# Recognizing a strand and its nonpolar neighbors: a nanobody against barstar

An exposed protein strand offers backbone hydrogen bonds, but a partner that takes them must also accommodate the side chains nearby. At this site on barstar (barnase inhibitor) from Kribbella, those included charged, aromatic and aliphatic groups from strands, loops and a helix. Every structure and binding effect described here was predicted by computation, not measured.

Target sequence: MSFLNLPPDWSESPLSDTTLAADVVDLCVSAGDRRLGLFKAIFCDQEDRFRGGVDISLRDRHGQLHLTDCRTVLEPLVAALSDHPDLGVLLALGRPGPESWPAVDNQWAELSADICNEAGVRLLAFYVASADHIRRVEAPVNV

Starting nanobody: QVQLQESGGGLVQPGGSLRLSCAASGTVRLNVDMGWYRQAPGKERELVASITADGSTKYAESVEGRFTISRDNVKNTLYLQMNSLKPEDTAMYYCRDEILGSWGQGTQVTVSS

Structure prediction before any mutation:
């Protein structure tokens, strides 16, 4: 991963490009965010271009990433986005621990997809940012 | 809900300056389009200044050249620097998260001799 490869006008390119999205997550979720824990929502327009973001600190969880935390953080954000149907969201979990932690990563991605789907919010992707790795998590297909 | 809190309002003489601040709750950092609005008694709330996530700014004609909106990413705080204040600037001032739609509780600015 290397956000150093981002062109200066990257915000005009679609975040549906998986290489670009991973590099943007690498830029937006710092090493400190990954050590302390962060849930990041990156907003995008209908052409999937970057429109800003919201960071929610998870440092008070002390590395304990419970599913109730995912719902507590994401539900109010998704409810607010329902008033903006032109926006989608790309989600990133910055966390300590191994590059792959299926018990956390898959459950957070699945619940996030369920919450977004229930609210009619378009979810572009779910990423995990660990110390030295950015990984896209495949969520179940929404029906 | 994201809760926004304004501060820095008060009573000031004409020609004076004030700096308003707006911060989200301690666990939330915002990098979204933000705005400062004001509402004088008996009037509708109006946009005073806005700043986009990428830093572009826009001002109401009545305040351009006197007010400056800015963002401090280290402190996660939105500011409105108000210089050369006039009695007609007297109002309750509110910050707003333009993406999530959250409003602050407001801070009173009164310009009076």
């Amino acid at each position: 991963m290397s956000f150093l490869n981002l062109p200066p006008d990257w915000s005009e390119s679609p975040l549906s490009d998986t290489t670009l999205a991973a590099d943007v997550v690498d830029l937006c979720v710092s090493a400190g965010d990954r050590r302390l824990g962060l849930f990041k929502a990156i907003f995008c327009d209908q052409e999937d271009r970057f429109r800003g973001g919201v960071d929610i600190s998870l440092r008070d969880r002390h590395g304990q990433l419970h599913l109730t935390d995912c719902r507590t953080v994401l539900e109010p954000l998704v409810a607010a986005l329902s008033d903006h149907p032109d926006l989608g969201v790309l989600l990133a979990l910055g966390r300590p621990g191994p590059e792959s932690w299926p018990a956390v990563d898959n459950q957070w991605a699945e619940l996030s997809a369920d919450i977004c789907n229930e609210a009619g919010v378009r979810l572009l992707a779910f990423y995990v940012a660990s110390a030295d790795h950015i990984r896209r998590v495949e969520a179940p297909v929404n029906v | 809900q994201v809760q926004l809190q304004e501060s820095g309002g008060g009573l000031v003489q004409p020609g004076g300056s004030l700096r308003l601040s707006c911060a989200a709750s301690g666990t939330v950092r915002l990098n979204v389009d933000m705005g400062w609005y004001r509402q004088a008694p008996g009037k509708e709330r109006e946009l005073v200044a806005s700043i986009t996530a990428d830093g572009s700014t826009k001002y109401a004609e009545s305040v351009e050249g006197r007010f400056t909106i800015s963002r401090d990413n280290v402190k996660n705080t939105l500011y409105l620097q108000m210089n050369s204040l006039k009695p007609e600037d007297t109002a309750m001032y509110y910050c707003r998260d333009e993406i999530l739609g959250s409003w602050g509780q407001g801070t009173q600015v009164t310009v009076s001799s």

Numbering is sequential along each chain and follows no antibody convention. Initially, the binder's CDR1 residues T27, R29 and N31 paired backbone to backbone with target S57, D55 and G53, while R29 formed salt bridges with target D33 and D55. Binder L30 lay against target V54, and V32 against target F43. In CDR3, I99 met target F43 and H84, and L100 rested on target L77 and A80. Each step mutated the incumbent, the best binder design up to that point.

## Step 1. T27G+A53L

Predicted affinity after T27G+A53L stood above that of the starting design, and this variant became the incumbent. Glycine kept the backbone hydrogen bond to target S57. In CDR2, alanine had only grazed target R51 and G52, whereas leucine reached F50, plausibly burying more nonpolar surface. Binder L100 also shifted from target L77 and A80 toward F43 and H84. Neither mutation could be credited alone.

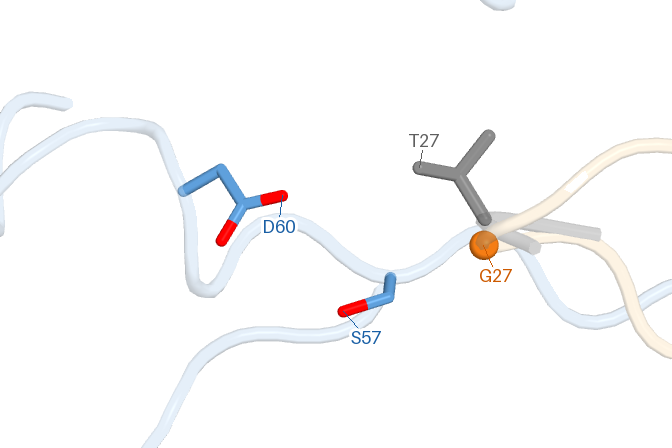
T27G near target S57 and D60, with the old side chain gray, the new one orange and target residues blue. These views use one predicted model apiece and draw its polar contacts as dashes; only those that persist from model to model count as bonds in the text.

## Step 2. R29Y+I99F

Engineered into the incumbent, R29Y+I99F greatly loosened predicted binding. Tyrosine retained arginine's backbone bond and packing with target D55. Phenylalanine extended beyond target F43 to R51 and L87, but binder L100 lost target L81. The rings may have been too bulky, although their effects were not separated.

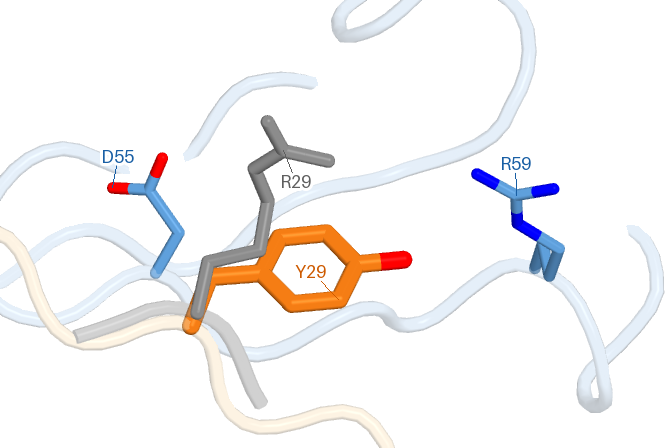
R29Y beside target D55 and R59.

## Step 3. G27T+L53S

G27T+L53S, applied to the incumbent, yielded a far looser binder in the model. Threonine preserved the backbone bond to target S57, and binder V32 gained contact with target G53. Serine, however, scarcely reached target F50. Loss of leucine's nonpolar cover over that ring was a plausible cause.

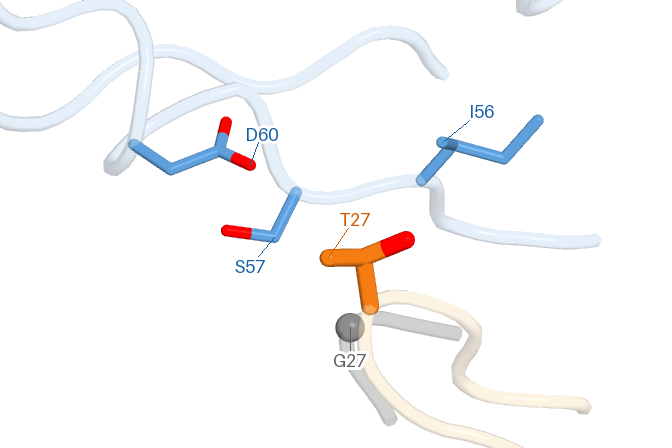
G27T with target I56, S57 and D60.

## Step 4. R29K+L100F

Against the target, R29K+L100F made for a worse predicted binder. Lysine held the backbone bond to target D55 without arginine's packing. Phenylalanine kept target F43 and L81 and added packing against A80 and H84, but gave up the backbone hydrogen bond to H84. Broader contact apparently did not repay the pair's losses.

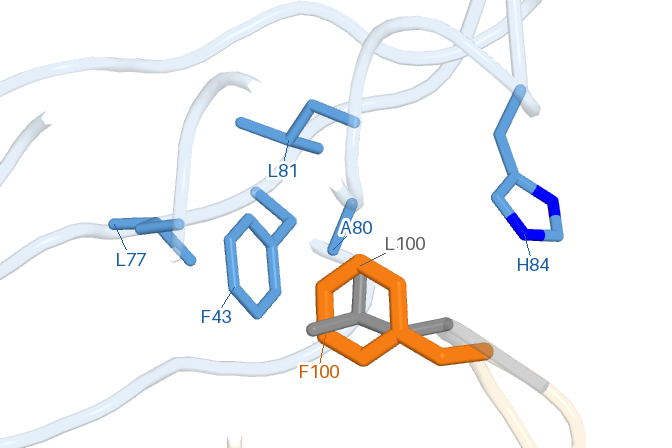
L100F among target F43, L77, A80, L81 and H84.

## Step 5. L30G

With L30G in place, the binder was predicted to underperform the incumbent by a wide margin. Leucine had rested on target V54, and the glycine variant could not be placed reliably. Removing the side chain probably sacrificed a hydrophobic anchor and may have made the paired backbone more flexible.

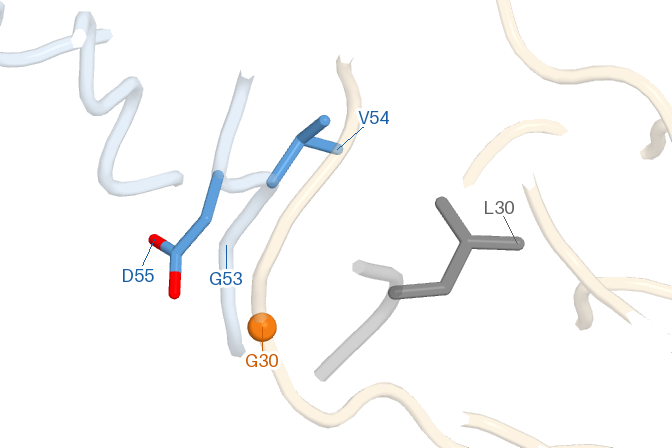
L30G laid onto the earlier design's pose, beside target G53, V54 and D55.

## Step 6. I99R

In silico, the I99R variant's affinity declined steeply relative to the incumbent. Isoleucine had packed against target F43, but no trustworthy arrangement emerged for arginine. A long cation would presumably be ill suited to a largely nonpolar patch bordered by the target's own R51.

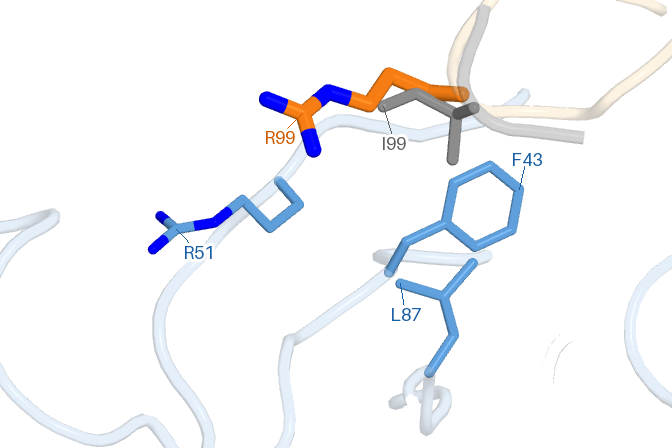
I99R laid onto the earlier design's pose, near target F43, R51 and L87.

## Step 7. R29N+N31L

Computed affinity after R29N+N31L stood below that of the incumbent. The backbone bonds to target D55 and G53 survived. Position 29 lost its packing against D55, while leucine added packing against G53. The lost contact or the removal of a polar group at binder position 31 could have been responsible.

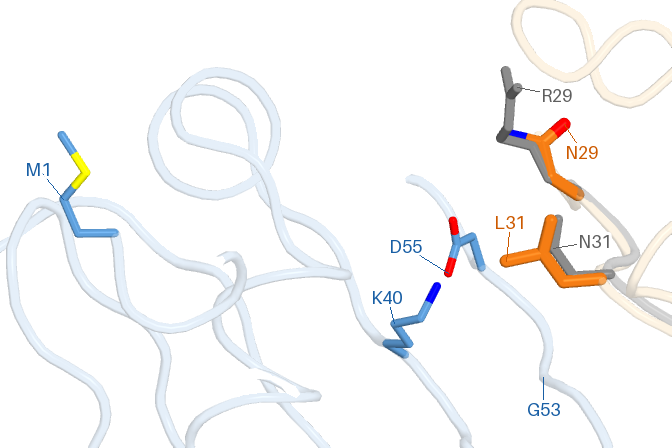
R29N+N31L with target M1, K40, G53 and D55.

## Step 8. R29S+L53F

Introduced together, R29S+L53F roughly preserved predicted binding, and the incumbent stayed. Serine kept only the backbone bond to target D55, while phenylalanine spread across target F50, R51 and G52. Binder I99 gained target H84 and L87, and L100 exchanged target F43, L81 and H84 for L77. Gains and losses may have cancelled.

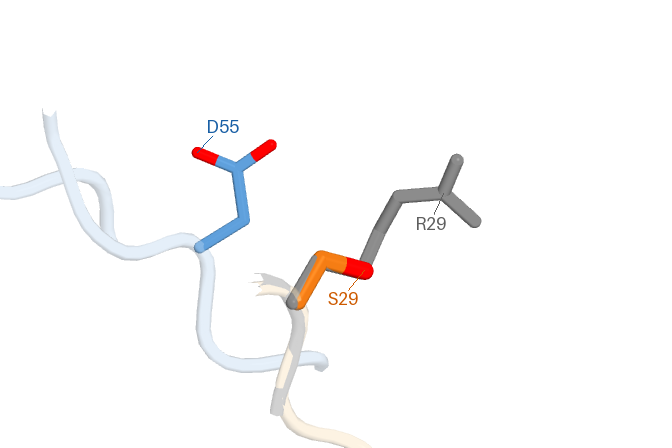
R29S beside target D55.

## Step 9. L53Q+L100I

Applying L53Q+L100I yielded a looser binder in the model. Glutamine still lay against target F50, though with a more polar side chain. Isoleucine touched target A80 instead of F43, L81 and H84, and the backbone bond to H84 passed to binder I99. Either mutation could have degraded nonpolar packing.

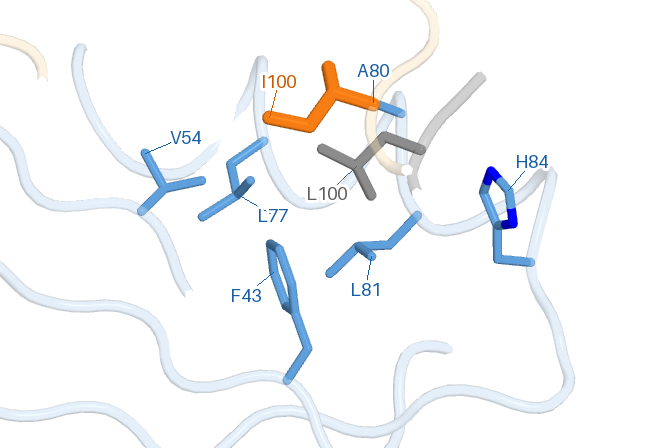
L100I amid target F43, V54, L77, A80, L81 and H84.

## Step 10. L30V+L53M

L30V+L53M made for a far worse predicted binder of barstar. Valine lost target V54 and merely brushed G53. Methionine covered target F50, R51 and G52, and binder V32 gained target G52. Taken with L30G, this suggested that position 30 needed leucine's reach, although methionine's share remained unknown.

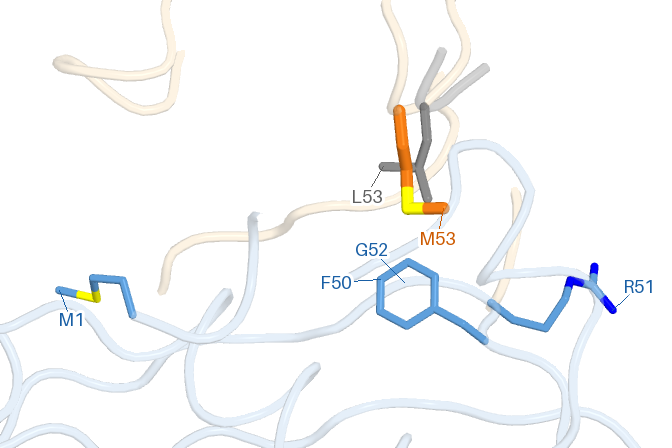
L53M near target M1, F50, R51 and G52.

## Step 11. I99E

With I99E in place, the modelled binder underperformed the incumbent. Glutamate kept target F43, added packing against R51 and L87, and formed a salt bridge with R51. These contacts did not explain the decline; stripping water from a carboxylate may have cost more than the ion pair returned.

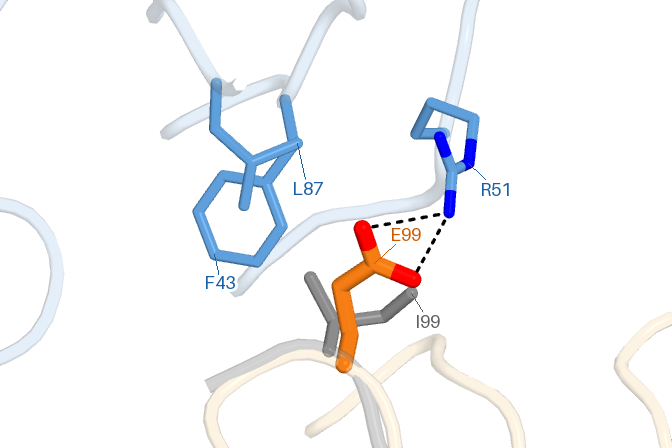
I99E with target F43, R51 and L87.

## Step 12. N31Y

In silico, the N31Y variant's affinity improved over the incumbent, and the mutation was carried forward. Asparagine had supplied only a backbone bond to target G53. Tyrosine retained it, packed against G53 and D55, and hydrogen-bonded to D55. The gain belonged to this mutation, probably because a longer side chain with a polar tip could engage more of the strand.

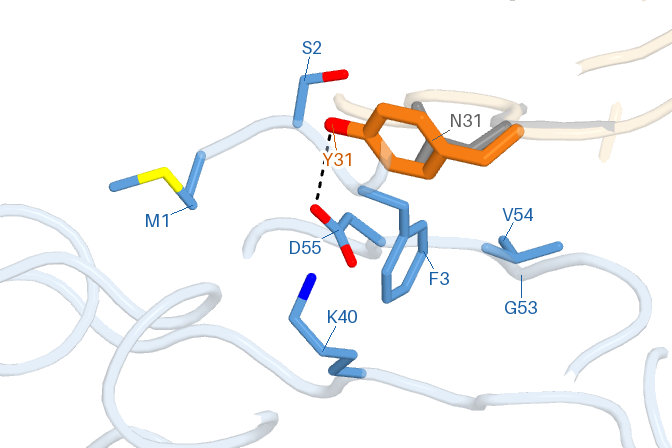
N31Y with nearby target residues, including K40, G53, V54 and D55.

## Step 13. L30H+I99N

Predicted affinity after L30H+I99N stood far below that of the incumbent. The aliphatic side chains that had met target V54 and F43 both became polar, and no dependable bound structure resulted. Lost hydrophobic contact was a reasonable explanation, but the damage could not be apportioned.

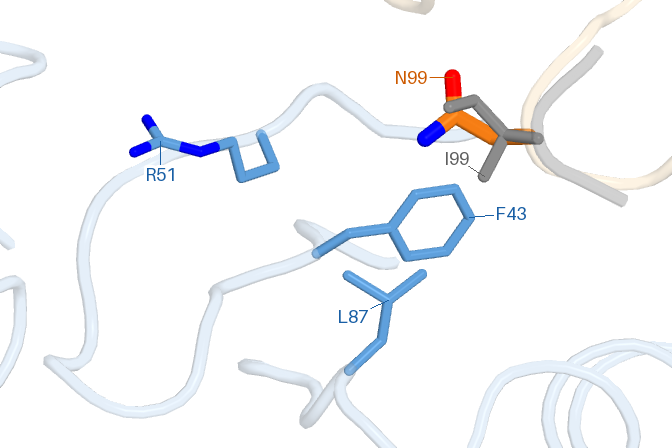
I99N near target F43, R51 and L87.

## Step 14. G27T

Engineered into the incumbent, the G27T mutation essentially preserved computed binding, and glycine was retained. Both residues made the same backbone bond to target S57. This indifference suggested that binder position 53 had driven the outcomes of steps 1 and 3, although those designs lacked Y31.

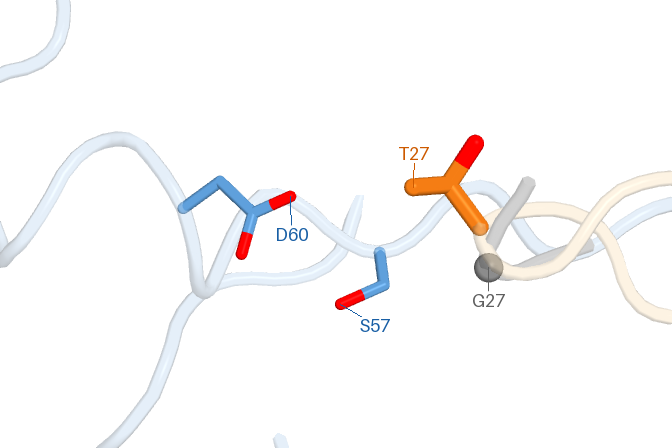
G27T beside target S57 and D60.

## Step 15. Y31Q

Y31Q, applied to this binder, yielded a variant predicted to be about equivalent to the incumbent, so tyrosine stayed. Glutamine kept the backbone bond and packing with target G53 and the hydrogen bond to D55. It traded packing against D55 for a hydrogen bond to target K40. Reach and hydrogen bonding thus seemed more important than aromaticity.

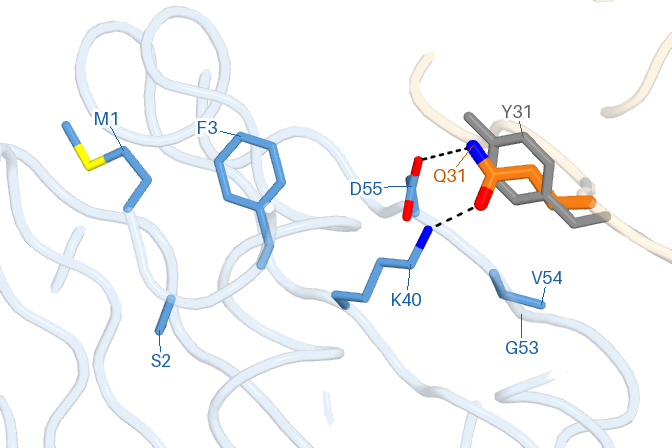
Y31Q with surrounding target residues, including K40, G53, V54 and D55.

## Step 16. L100W

Against the target, L100W made for a far worse binder in the calculation. Leucine had contacted target F43, A80 and L81 in this incumbent. Tryptophan kept F43 and A80, lost L81, and reached V54 and L77. The rigid indole probably fitted poorly between strands and helix, despite its hydrophobicity.

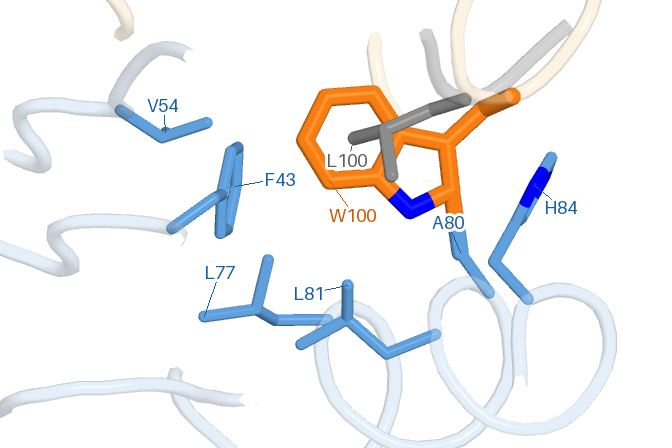
L100W among target F43, V54, L77, A80, L81 and H84.

## Step 17. R29K+I99L

With R29K+I99L in place, the binder was predicted to outperform the incumbent, and replaced it. Lysine kept the backbone bond to target D55 but lost the packing there and the salt bridges to D33 and D55 that arginine had shown in this background. Leucine retained target F43 and added R51 and L87, giving up a backbone bond to H84.

Uncharged, flexible leucine may have suited that patch better. However, it was not tested alone, and phenylalanine and glutamate had reached the same residues in poorer variants.

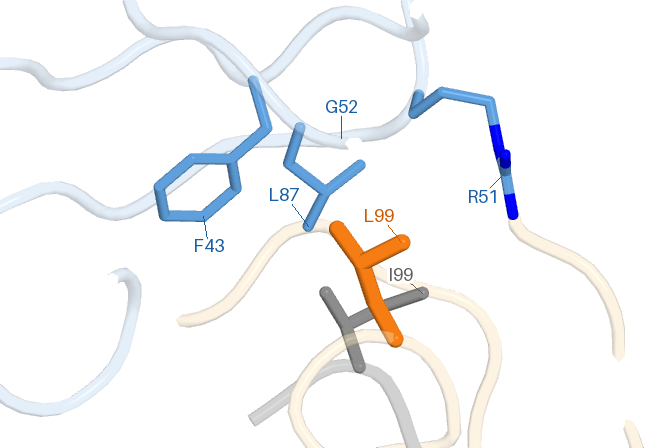
I99L beside target F43, R51, G52 and L87.

## Step 18. L99E

In silico, the L99E variant's affinity declined relative to the incumbent. Glutamate matched leucine's contacts with target F43, R51 and L87 and added a salt bridge to R51, while binder V32 gained target F43. As in step 11, the cost of partly burying a charge probably outweighed the ion pair.

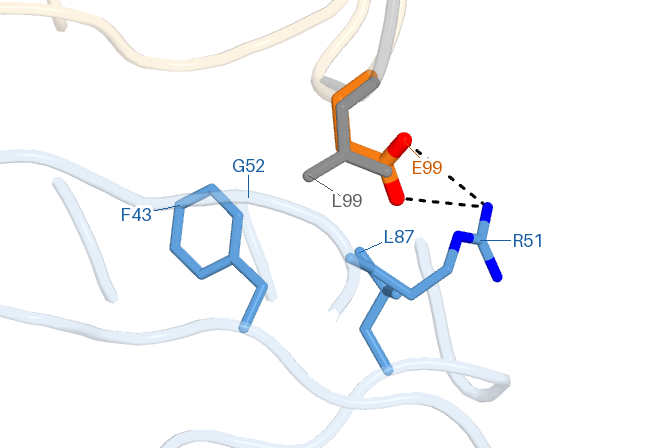
L99E with target F43, R51, G52 and L87.

## The resulting design

The best design was that of step 17, carrying T27G+R29K+N31Y+A53L+I99L. Its predicted binding was far better than that of the starting nanobody, and its interface was modelled with confidence.

Final sequence: QVQLQESGGGLVQPGGSLRLSCAASGGVKLYVDMGWYRQAPGKERELVASITLDGSTKYAESVEGRFTISRDNVKNTLYLQMNSLKPEDTAMYYCRDELLGSWGQGTQVTVSS

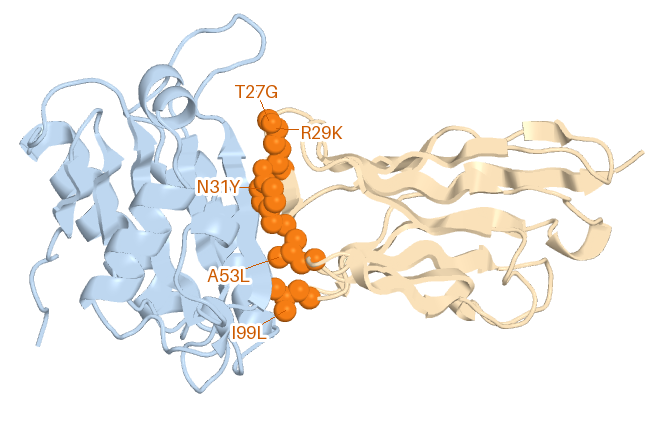
The whole final complex, with the target pale blue, the binder pale orange and side chains that differ from the start as orange spheres.

## What the site asked of a binder

The predictions favored a CDR1 backbone paired through positions 27, 29 and 31 with target S57, D55 and G53. Binder position 27 accepted glycine or threonine, and the best design needed no salt bridge from position 29. Position 31 did best with tyrosine or glutamine, both long enough to hydrogen-bond to target D55.

Around this pairing, the predictions favored leucines: binder L30 on target V54, L53 on target F50, L99 on target F43, R51 and L87, and L100 on target F43 and H84. Phenylalanine at position 53 was tolerated alongside R29S.

They disfavored glycine at position 30, either charge at 99 and tryptophan at 100. Paired mutations also cast doubt on valine or histidine at 30, polar residues at 53, phenylalanine or asparagine at 99, and phenylalanine or isoleucine at 100. At these nonpolar patches, a hydrophobic side chain of suitable size and shape was a better guide to predicted affinity than added contacts or an available salt bridge.